The binder covers a stretch of a PqqD family protein from Emticicia, taking in an exposed strand edge, the mostly hydrophobic sheet face beside it, and the neighboring helices and loops. It is a 67-residue minibinder that meets this surface with an N-terminal loop, one strand and two helices.

Target sequence (possibly one domain of the protein): MVFYYIRAIFADLKQYIFTVQTSTFTIENLQTKVNRNDEAFMVSGLGDEAVMMNLATGDFLGLNPVAADIWELTAQQVTIEYLIEQLLEKYDIDAEVCTTETLAYLQEMQKENMLIIAG

Starting binder: RREVESYGDGIYKIQRFDPDATGEEIEELIEEMAEEMLKRSSQSPERKKEVVKKLIEKAEALKAAAQ

Predicted complex (target, then binder):
């Protein structure tokens, strides 16, 4: 009972923050800190890409080069602003596109339980 | 700086591993996953099969150790 309730709170807090705050990953929330959920995944590099397995579900996921970069950059707790700055240093991409696309990737990664949102 | 217009499909599901799969079923799964990844990744089929096989072996070892 307590274990289910605690797990539901974390899932609901992600949905609750996602729903009540409407989106944790927005232009207004670039100071939000995130780190990757290391313990939930087994990951192996594939050149500049990666393949990962969700240890709870058995799902295999592929990461393209940008998603793999975000996975690596979130090995430590960082802000979304920092992620965008690092990606703009690596990729010759329009800053507004980079921002929009990074936020979208973070939303997808969160849906796959790849991220821990702190603070 | 690497030129990019947009990120594309960045996080994609390849397939789900069946924990009850036999050795032959695992080999078929590895081949199928490598083929699916060819649609999304420029890496060679051999490299993709190695990565999938390595991940499956690690996951099985972790499950065995937890028992």
């Amino acid at each position: 009972m307590v274990f289910y309730y605690i797990r539901a709170i974390f899932a609901d807090l992600k949905q609750y923050i996602f729903t009540v705050q409407t989106s944790t990953f927005t232009i207004e929330n670039l100071q939000t800190k995130v780190n990757r959920n290391d313990e939930a995944f087994m990951v192996s590099g594939l050149g500049d890409e990666a393949v990962m397995m969700n240890l709870a579900t058995g799902d295999f996921l592929g990461l393209n080069p940008v998603a793999a970069d975000i996975w690596e950059l979130t090995a430590q707790q960082v802000t979304i602003e920092y992620l965008i700055e690092q990606l703009l240093e690596k990729y010759d991409i329009d800053a507004e596109v980079c921002t929009t696309e990074t936020l979208a990737y973070l939303q997808e990664m969160q849906k796959e339980n790849m991220l821990i949102i702190a603070g | 700086r690497r030129e990019v217009e947009s990120y594309g499909d960045g996080i994609y599901k390849i397939q789900r591993f069946d924990p009850d799969a036999t050795g032959e079923e695992i080999e078929e799964l590895i081949e199928e996953m490598a083929e699916e990844m060819l649609k999304r990744s420029s890496q060679s089929p051999e490299r993709k099969k190695e990565v999938v096989k390595k991940l499956i072996e690690k996951a099985e070892a972790l499950k065995a150790a937890a028992q």

All structures here are models, and every verdict on binding is a prediction from them, not a measurement. Every swap is in the binder, and each trial is built on the running best and compared with it.

Trial 1 swaps lysine 13 to valine, arginine 40 to asparagine and leucine 55 to valine, and computed binding goes down. Lys13 had a salt bridge to target Asp59, which valine cannot make. The binder's Leu55 lay on the sheet around target Met42 and Phe60, while Arg40 only grazed target Glu49. The variant has no reliable pose, so the cause stays open.

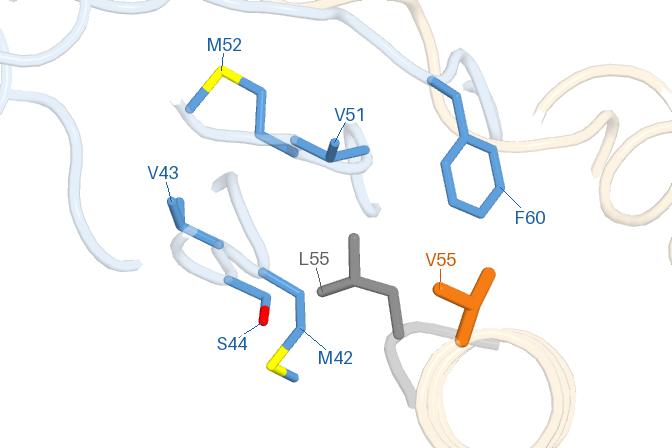
Leucine 55 to valine, overlaid on the earlier pose near target Met42, Val51 and Phe60, with the old side chain gray, the new one orange and target residues blue. Throughout, dashed lines are the polar contacts of just the one model drawn; the text goes by what most predictions agree on, which may be fewer bonds.

Trial 2, glutamate 5 to tyrosine with lysine 13 to tyrosine, scores below the start. The model cannot place it with confidence. Glu5 had little contact to lose, so the missing positive charge opposite target Asp59 is the likelier problem.

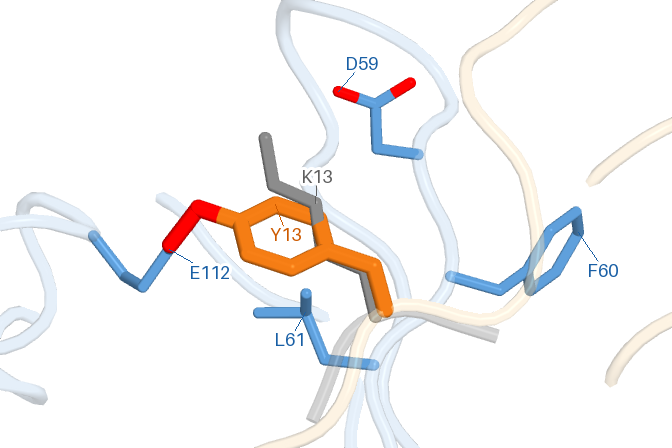
Lysine 13 to tyrosine, with target Asp59, Leu61 and Glu112.

In trial 3, isoleucine 14 to glutamine plus lysine 58 to arginine is expected to hurt badly. Ile14 paired backbones with target Phe60 and packed against Phe60 through Gly62, and Lys58 rested on target Met42. No dependable pose emerges, but a polar amide plausibly suits that greasy strand contact poorly.

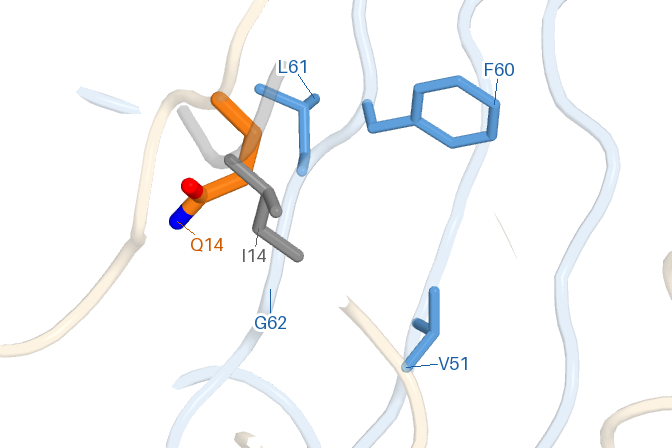
Isoleucine 14 to glutamine beside target Phe60, Leu61 and Gly62.

Trial 4 changes isoleucine 14 to valine and lysine 48 to arginine, and computed binding falls. Valine suits a strand but has one carbon fewer to offer target Phe60. The pose is uncertain, and disturbing Lys48's contact with target Leu46 could also contribute.

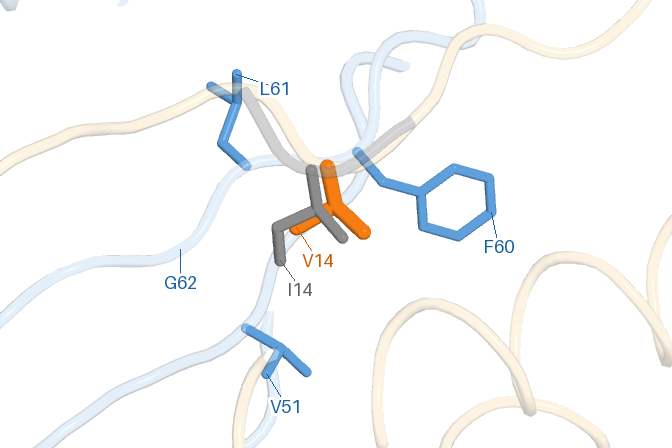
Isoleucine 14 to valine, with target Val51, Phe60 and Leu61.

Trial 5 takes arginine 1 to valine and phenylalanine 17 to glycine, and scores below the start. Arg1 formed a salt bridge with target Asp92 and hydrogen bonds to the backbone of Leu88 and Tyr91. Phe17 covered target Met53 and Phe60. Neither replacement has the chemistry for those jobs, though there is no trustworthy pose to inspect.

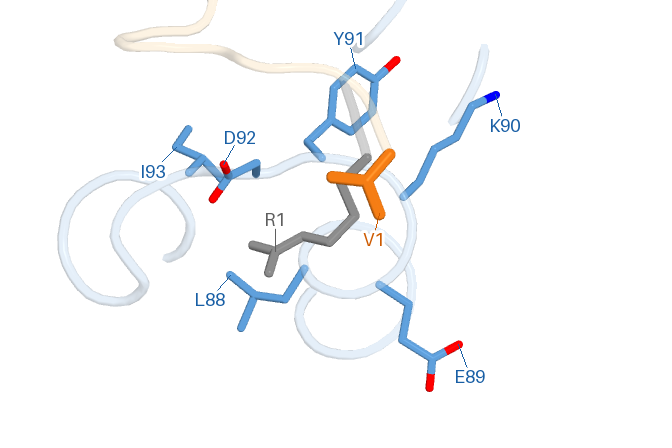
Arginine 1 to valine near target Leu88, Tyr91 and Asp92.

With arginine 1 to glutamine and isoleucine 11 to proline, trial 6 sends computed binding down. Ile11 nestled among target Leu63, Ala67, Tyr105 and Met109. Proline has less reach and may distort the start of the strand, while glutamine gives up the charge facing target Asp92. The placement is again unresolved.

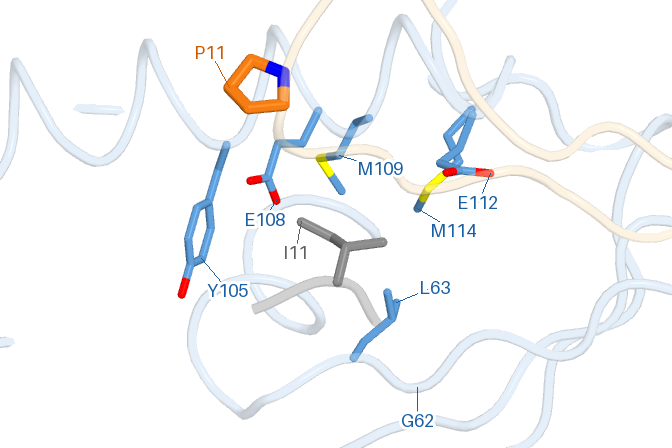
Isoleucine 11 to proline, overlaid on the earlier pose by target Leu63, Tyr105 and Met109.

Trial 7 combines isoleucine 11 to proline with isoleucine 56 to alanine and scores far below the start. Ile56 leaned on target Phe60, so this pair probably thins two hydrophobic contacts at once, although no convincing pose confirms it.

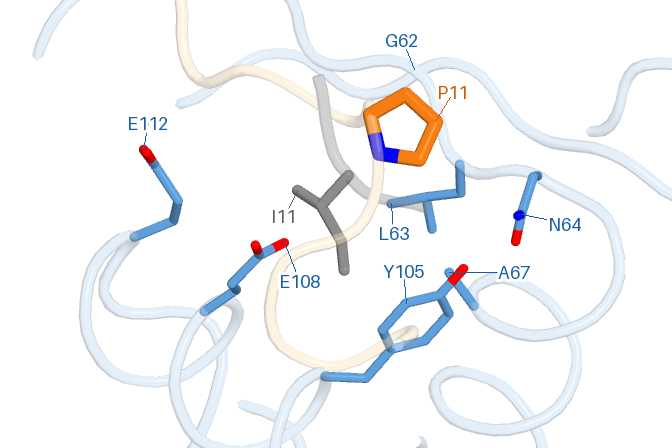
Isoleucine 11 to proline, laid onto the earlier pose near target Leu63, Ala67 and Tyr105.

In trial 8, lysine 13 to arginine and alanine 59 to tyrosine make computed binding go up sharply. Lys13 bridged only to target Asp59, whereas Arg13 reaches both Asp59 and Glu112 and still lies on Leu61. Its longer, broader charged end seems well suited to spanning two acids. Tyr59 offers a ring to target Met53 where alanine offered a methyl, so both swaps may contribute. The N-terminal loop also rearranges, with Tyr7 leaving target Val66. This becomes the running best.

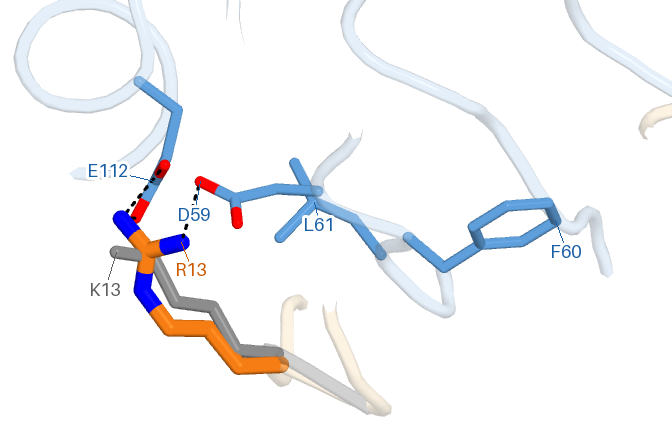
Lysine 13 to arginine, with target Asp59, Leu61 and Glu112.

Trial 9 brings glycine 8 to lysine, valine 51 to alanine and lysine 63 to arginine, and scores above the running best. Positions 8 and 63 have no lasting target contact before or after. Ala51 touches target Leu46 and Val51 just as valine did. Nearby, binder Val52 gains target Phe60 and Lys58 hydrogen-bonds to the backbone of target Val43, suggesting that the smaller residue lets the second helix settle closer. All three swaps carry forward.

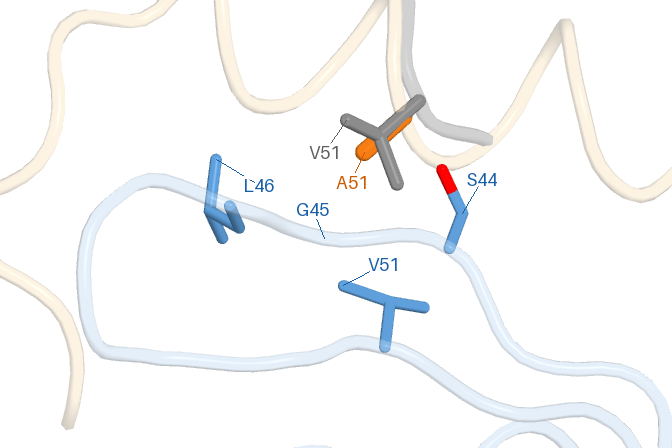
Valine 51 to alanine opposite target Leu46 and Val51.

Trial 10 returns arginine 13 to lysine and alanine 51 to valine, and computed binding drops steeply. No reliable pose remains. Losing the reach to target Glu112 and crowding target Leu46 and Val51 are both reasonable explanations, and this pairing cannot separate them.

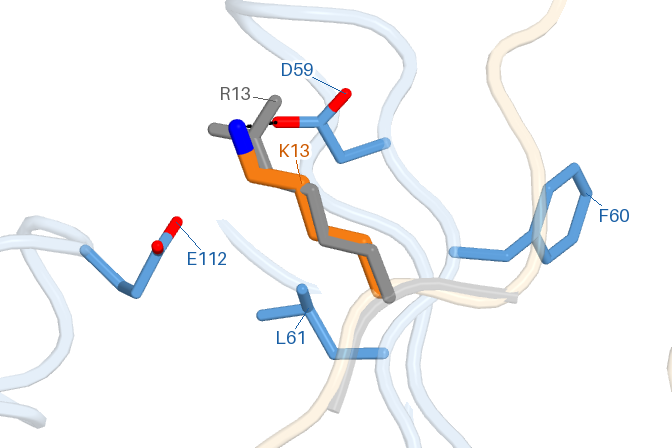
Arginine 13 to lysine near target Asp59 and Glu112.

For trial 11, arginine 13 to phenylalanine, glutamine 15 to methionine and arginine 47 to valine are expected to hurt a great deal. Phe13 lies along target Phe60 through Gly62 but forfeits both salt bridges. The pose shifts, and Ile14 loses its backbone pairing with target Phe60. Positions 15 and 47 keep their earlier contacts, which points toward position 13.

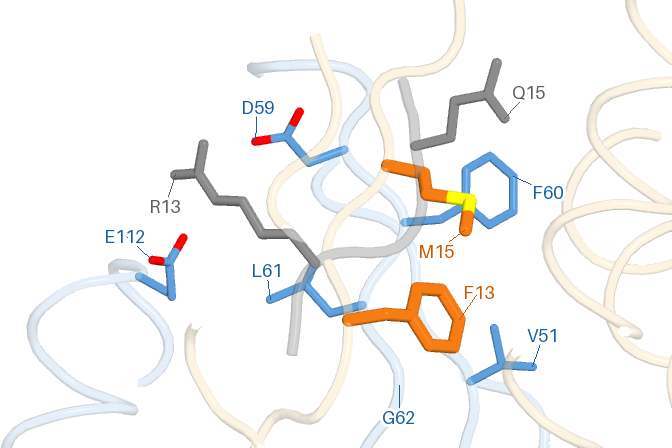
Arginine 13 to phenylalanine and glutamine 15 to methionine, with target Asp59, Phe60, Gly62 and Glu112.

Trial 12, with serine 6 to valine, lysine 8 to leucine and tyrosine 12 to threonine, scores far below the running best. Thr12 keeps the backbone hydrogen bond to target Gly62 but no longer packs on it. Glycine leaves bare a surface that a flat ring can cover, which may be why tyrosine suits this spot. Neither Val6 nor Leu8 finds a steady target partner.

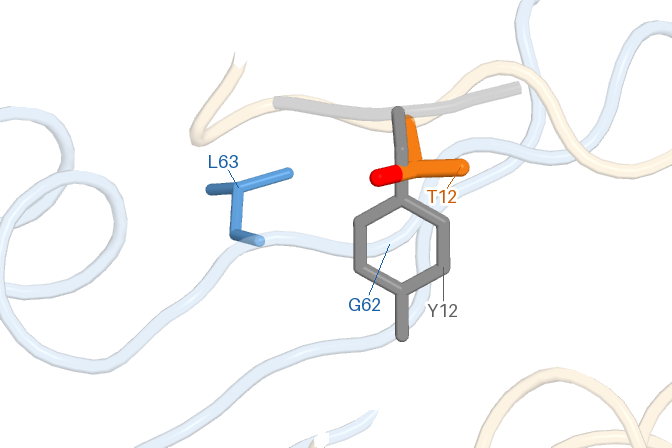
Tyrosine 12 to threonine beside target Gly62 and Leu63.

Computed binding goes far down in trial 13, which swaps isoleucine 11 to threonine and tyrosine 12 to isoleucine. Position 11 becomes smaller and more polar where it met target Ala67, Tyr105 and Met109, and the ring over target Gly62 disappears. Either could matter, and the pose is too uncertain to say.

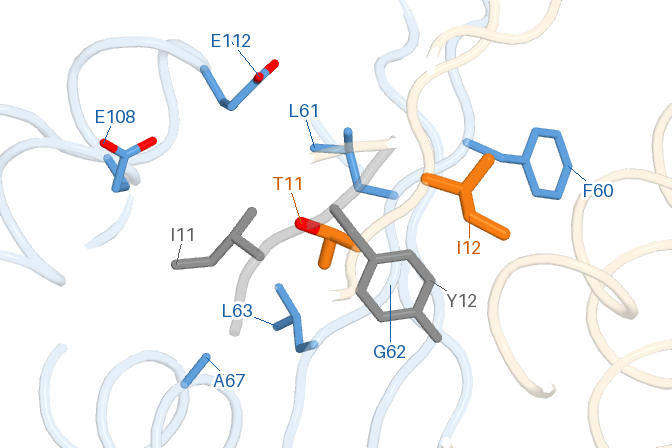
Tyrosine 12 to isoleucine and isoleucine 11 to threonine, overlaid on the earlier pose near target Gly62, Leu63 and Ala67.

Trial 14 pairs valine 52 to isoleucine with leucine 55 to valine, and computed binding goes up. Ile52 stays on target Phe60 with an extra carbon. Val55 keeps all of leucine's partners and adds target Met53, while Ile56 regains target Phe60. Redistributing bulk along the helix apparently improves its fit to the sheet, and both swaps are kept. Valine 55 was also in trial 1, a reminder that a group's outcome need not describe each member.

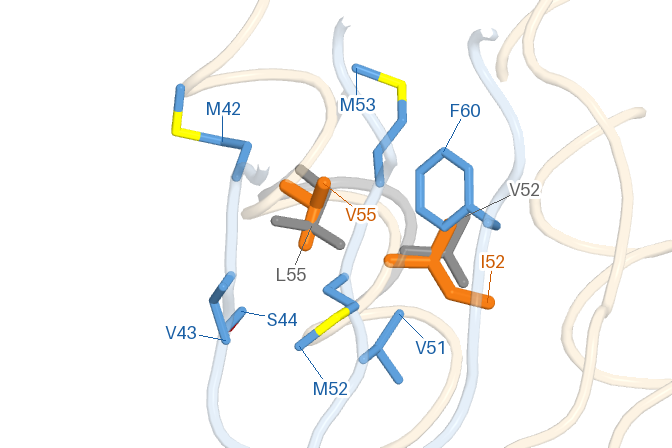
Leucine 55 to valine and valine 52 to isoleucine, with target Met42, Met53 and Phe60.

Trial 15 changes valine 55 to leucine and tyrosine 59 to asparagine, and is expected to hurt. The binder's Leu55 does not touch target Met53 as valine did, and Asn59 keeps Met53 but loses the ring's contact with target Leu55. Ala51 and Ile56 each lose a partner too, consistent with a less snug helix.

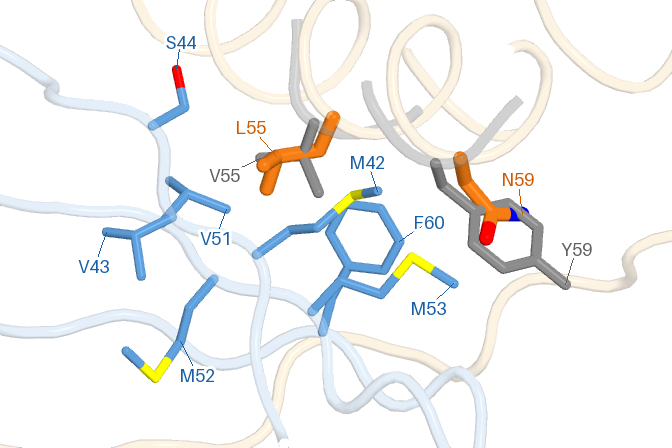
Valine 55 to leucine and tyrosine 59 to asparagine, near target Met42, Met53 and Phe60.

In trial 16, tyrosine 7 to phenylalanine with glutamine 15 to lysine scores above the running best. Tyr7 had moved out against target Ala104, Tyr105 and Glu108. Phe7 instead sits among target Val66, Leu87, Ile93, Cys98, Glu101 and Thr102, roughly where tyrosine began. Without a hydroxyl, the ring is probably easier to bury in this mostly nonpolar pocket. Arg1 also recovers contacts with target Leu88 through Lys90, while Lys15 simply retains the backbone bond to target Phe60. Both swaps join the running best.

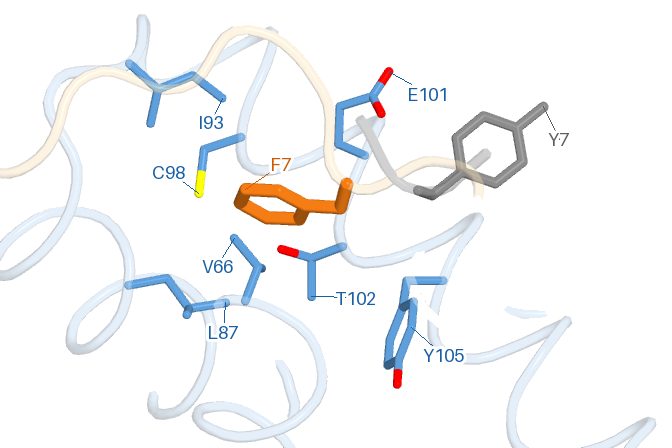
Tyrosine 7 to phenylalanine, with target Val66, Leu87, Ile93 and Cys98.

Trial 17 makes arginine 2 to phenylalanine and isoleucine 56 to alanine, and computed binding falls a long way. Phe2 packs on target Val66, Tyr91 and Ile93, but the salt bridge to target Asp48 and the backbone bonds to Lys90 and Asp92 are gone. Arg1 loses contacts as well, and Ala56 hardly reaches target Phe60. The new hydrophobic contacts seem insufficient to cover these losses.

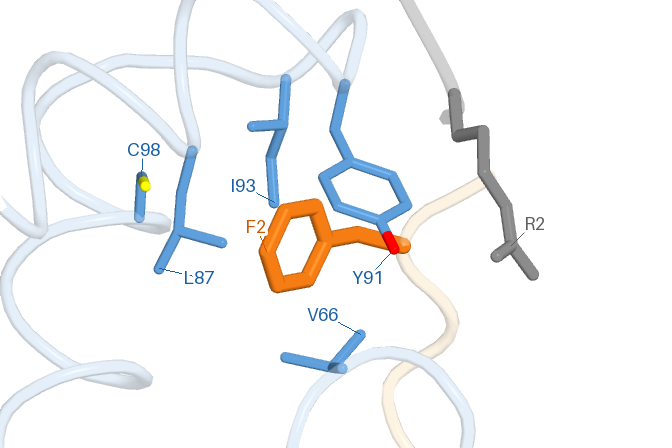
Arginine 2 to phenylalanine by target Val66, Tyr91 and Ile93, with the old binder laid onto the new pose.

Trial 18, arginine 1 to lysine, alanine 51 to proline and leucine 62 to isoleucine, scores well below the running best. Despite its charge, Lys1 misses the salt bridge to target Asp92 and the hydrogen bond to Tyr91's backbone. Ile62 only brushes target Met42. Pro51 keeps alanine's contacts but cannot donate a backbone hydrogen bond, so it may strain the helix.

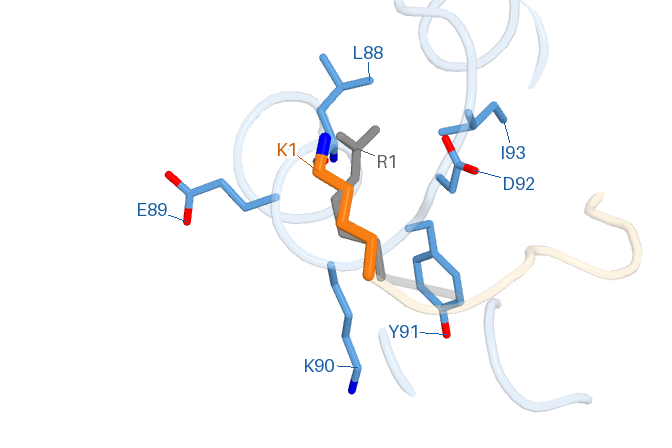
Arginine 1 to lysine, with target Leu88, Tyr91 and Asp92.

In trial 19, methionine 33 to leucine, arginine 47 to tyrosine and lysine 48 to tyrosine are expected to hurt considerably. Leu33 still touches target Phe60, Tyr47 gains a hydrogen bond to the backbone of target Leu46, and Tyr48 gains one to Glu49. These local contacts do not explain the drop. Removing two positive charges near target Asp48 and Glu49 may count, as may the loss of Ser6's and Phe7's bonds to target Glu101.

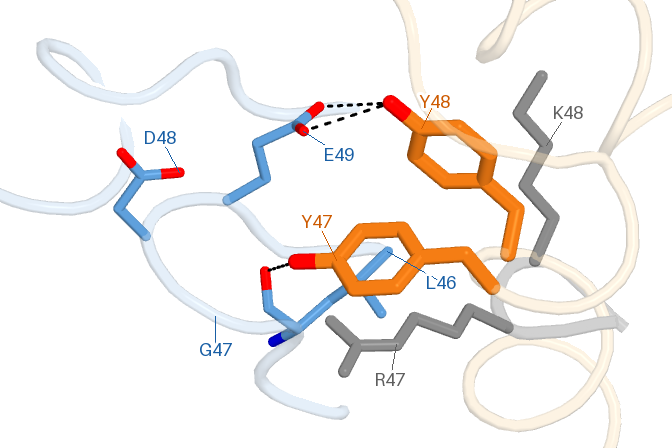
Arginine 47 to tyrosine and lysine 48 to tyrosine beside target Leu46, Asp48 and Glu49.

The overall best is the design from trial 16, which has a confidently modeled interface and scores far above the start. It carries Phe7, Lys8, Arg13, Lys15, Ala51, Ile52, Val55, Tyr59 and Arg63.

Final binder: RREVESFKDGIYRIKRFDPDATGEEIEELIEEMAEEMLKRSSQSPERKKEAIKKVIEKYEALRAAAQ

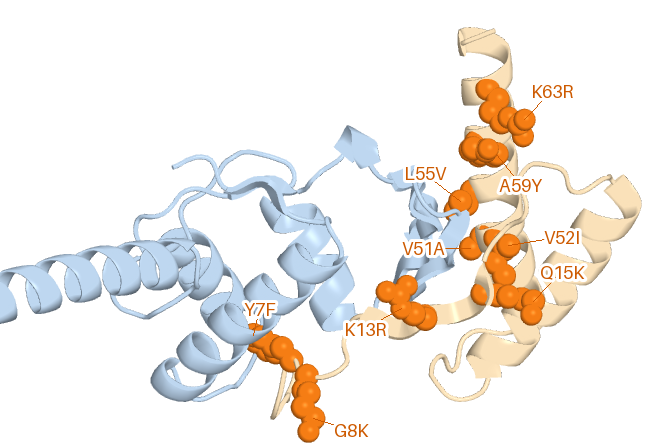
The whole final complex, with the target pale blue, the binder pale orange and side chains that differ from the start as orange spheres.

For this target, the predictions favor a binder whose residues 10 to 17 pair their backbone with the target's edge from Gly58 to Asn64. Along that stretch, they favor isoleucine at 11 against the helix bearing target Tyr105, a ring at 12 over target Gly62, and isoleucine at 14 and phenylalanine at 17 on target Phe60. Position 13 does best as an arginine spanning target Asp59 and Glu112.

In the N-terminal loop, the preference is for arginines at 1 and 2, facing target Asp92 and Asp48, and phenylalanine at 7 in the pocket by target Val66 and Ile93. The second helix needs well-sized hydrophobic side chains for the sheet: alanine at 51, isoleucine at 52 and 56, valine at 55, tyrosine at 59 and leucine at 62.

The models argue against removing positive charge opposite the target's acids, putting proline at 11 or 51, shrinking or making polar the side chains at 11, 14 and 56, and trading salt bridges for aromatic bulk. Since the swaps always came in groups, each single preference remains an inference.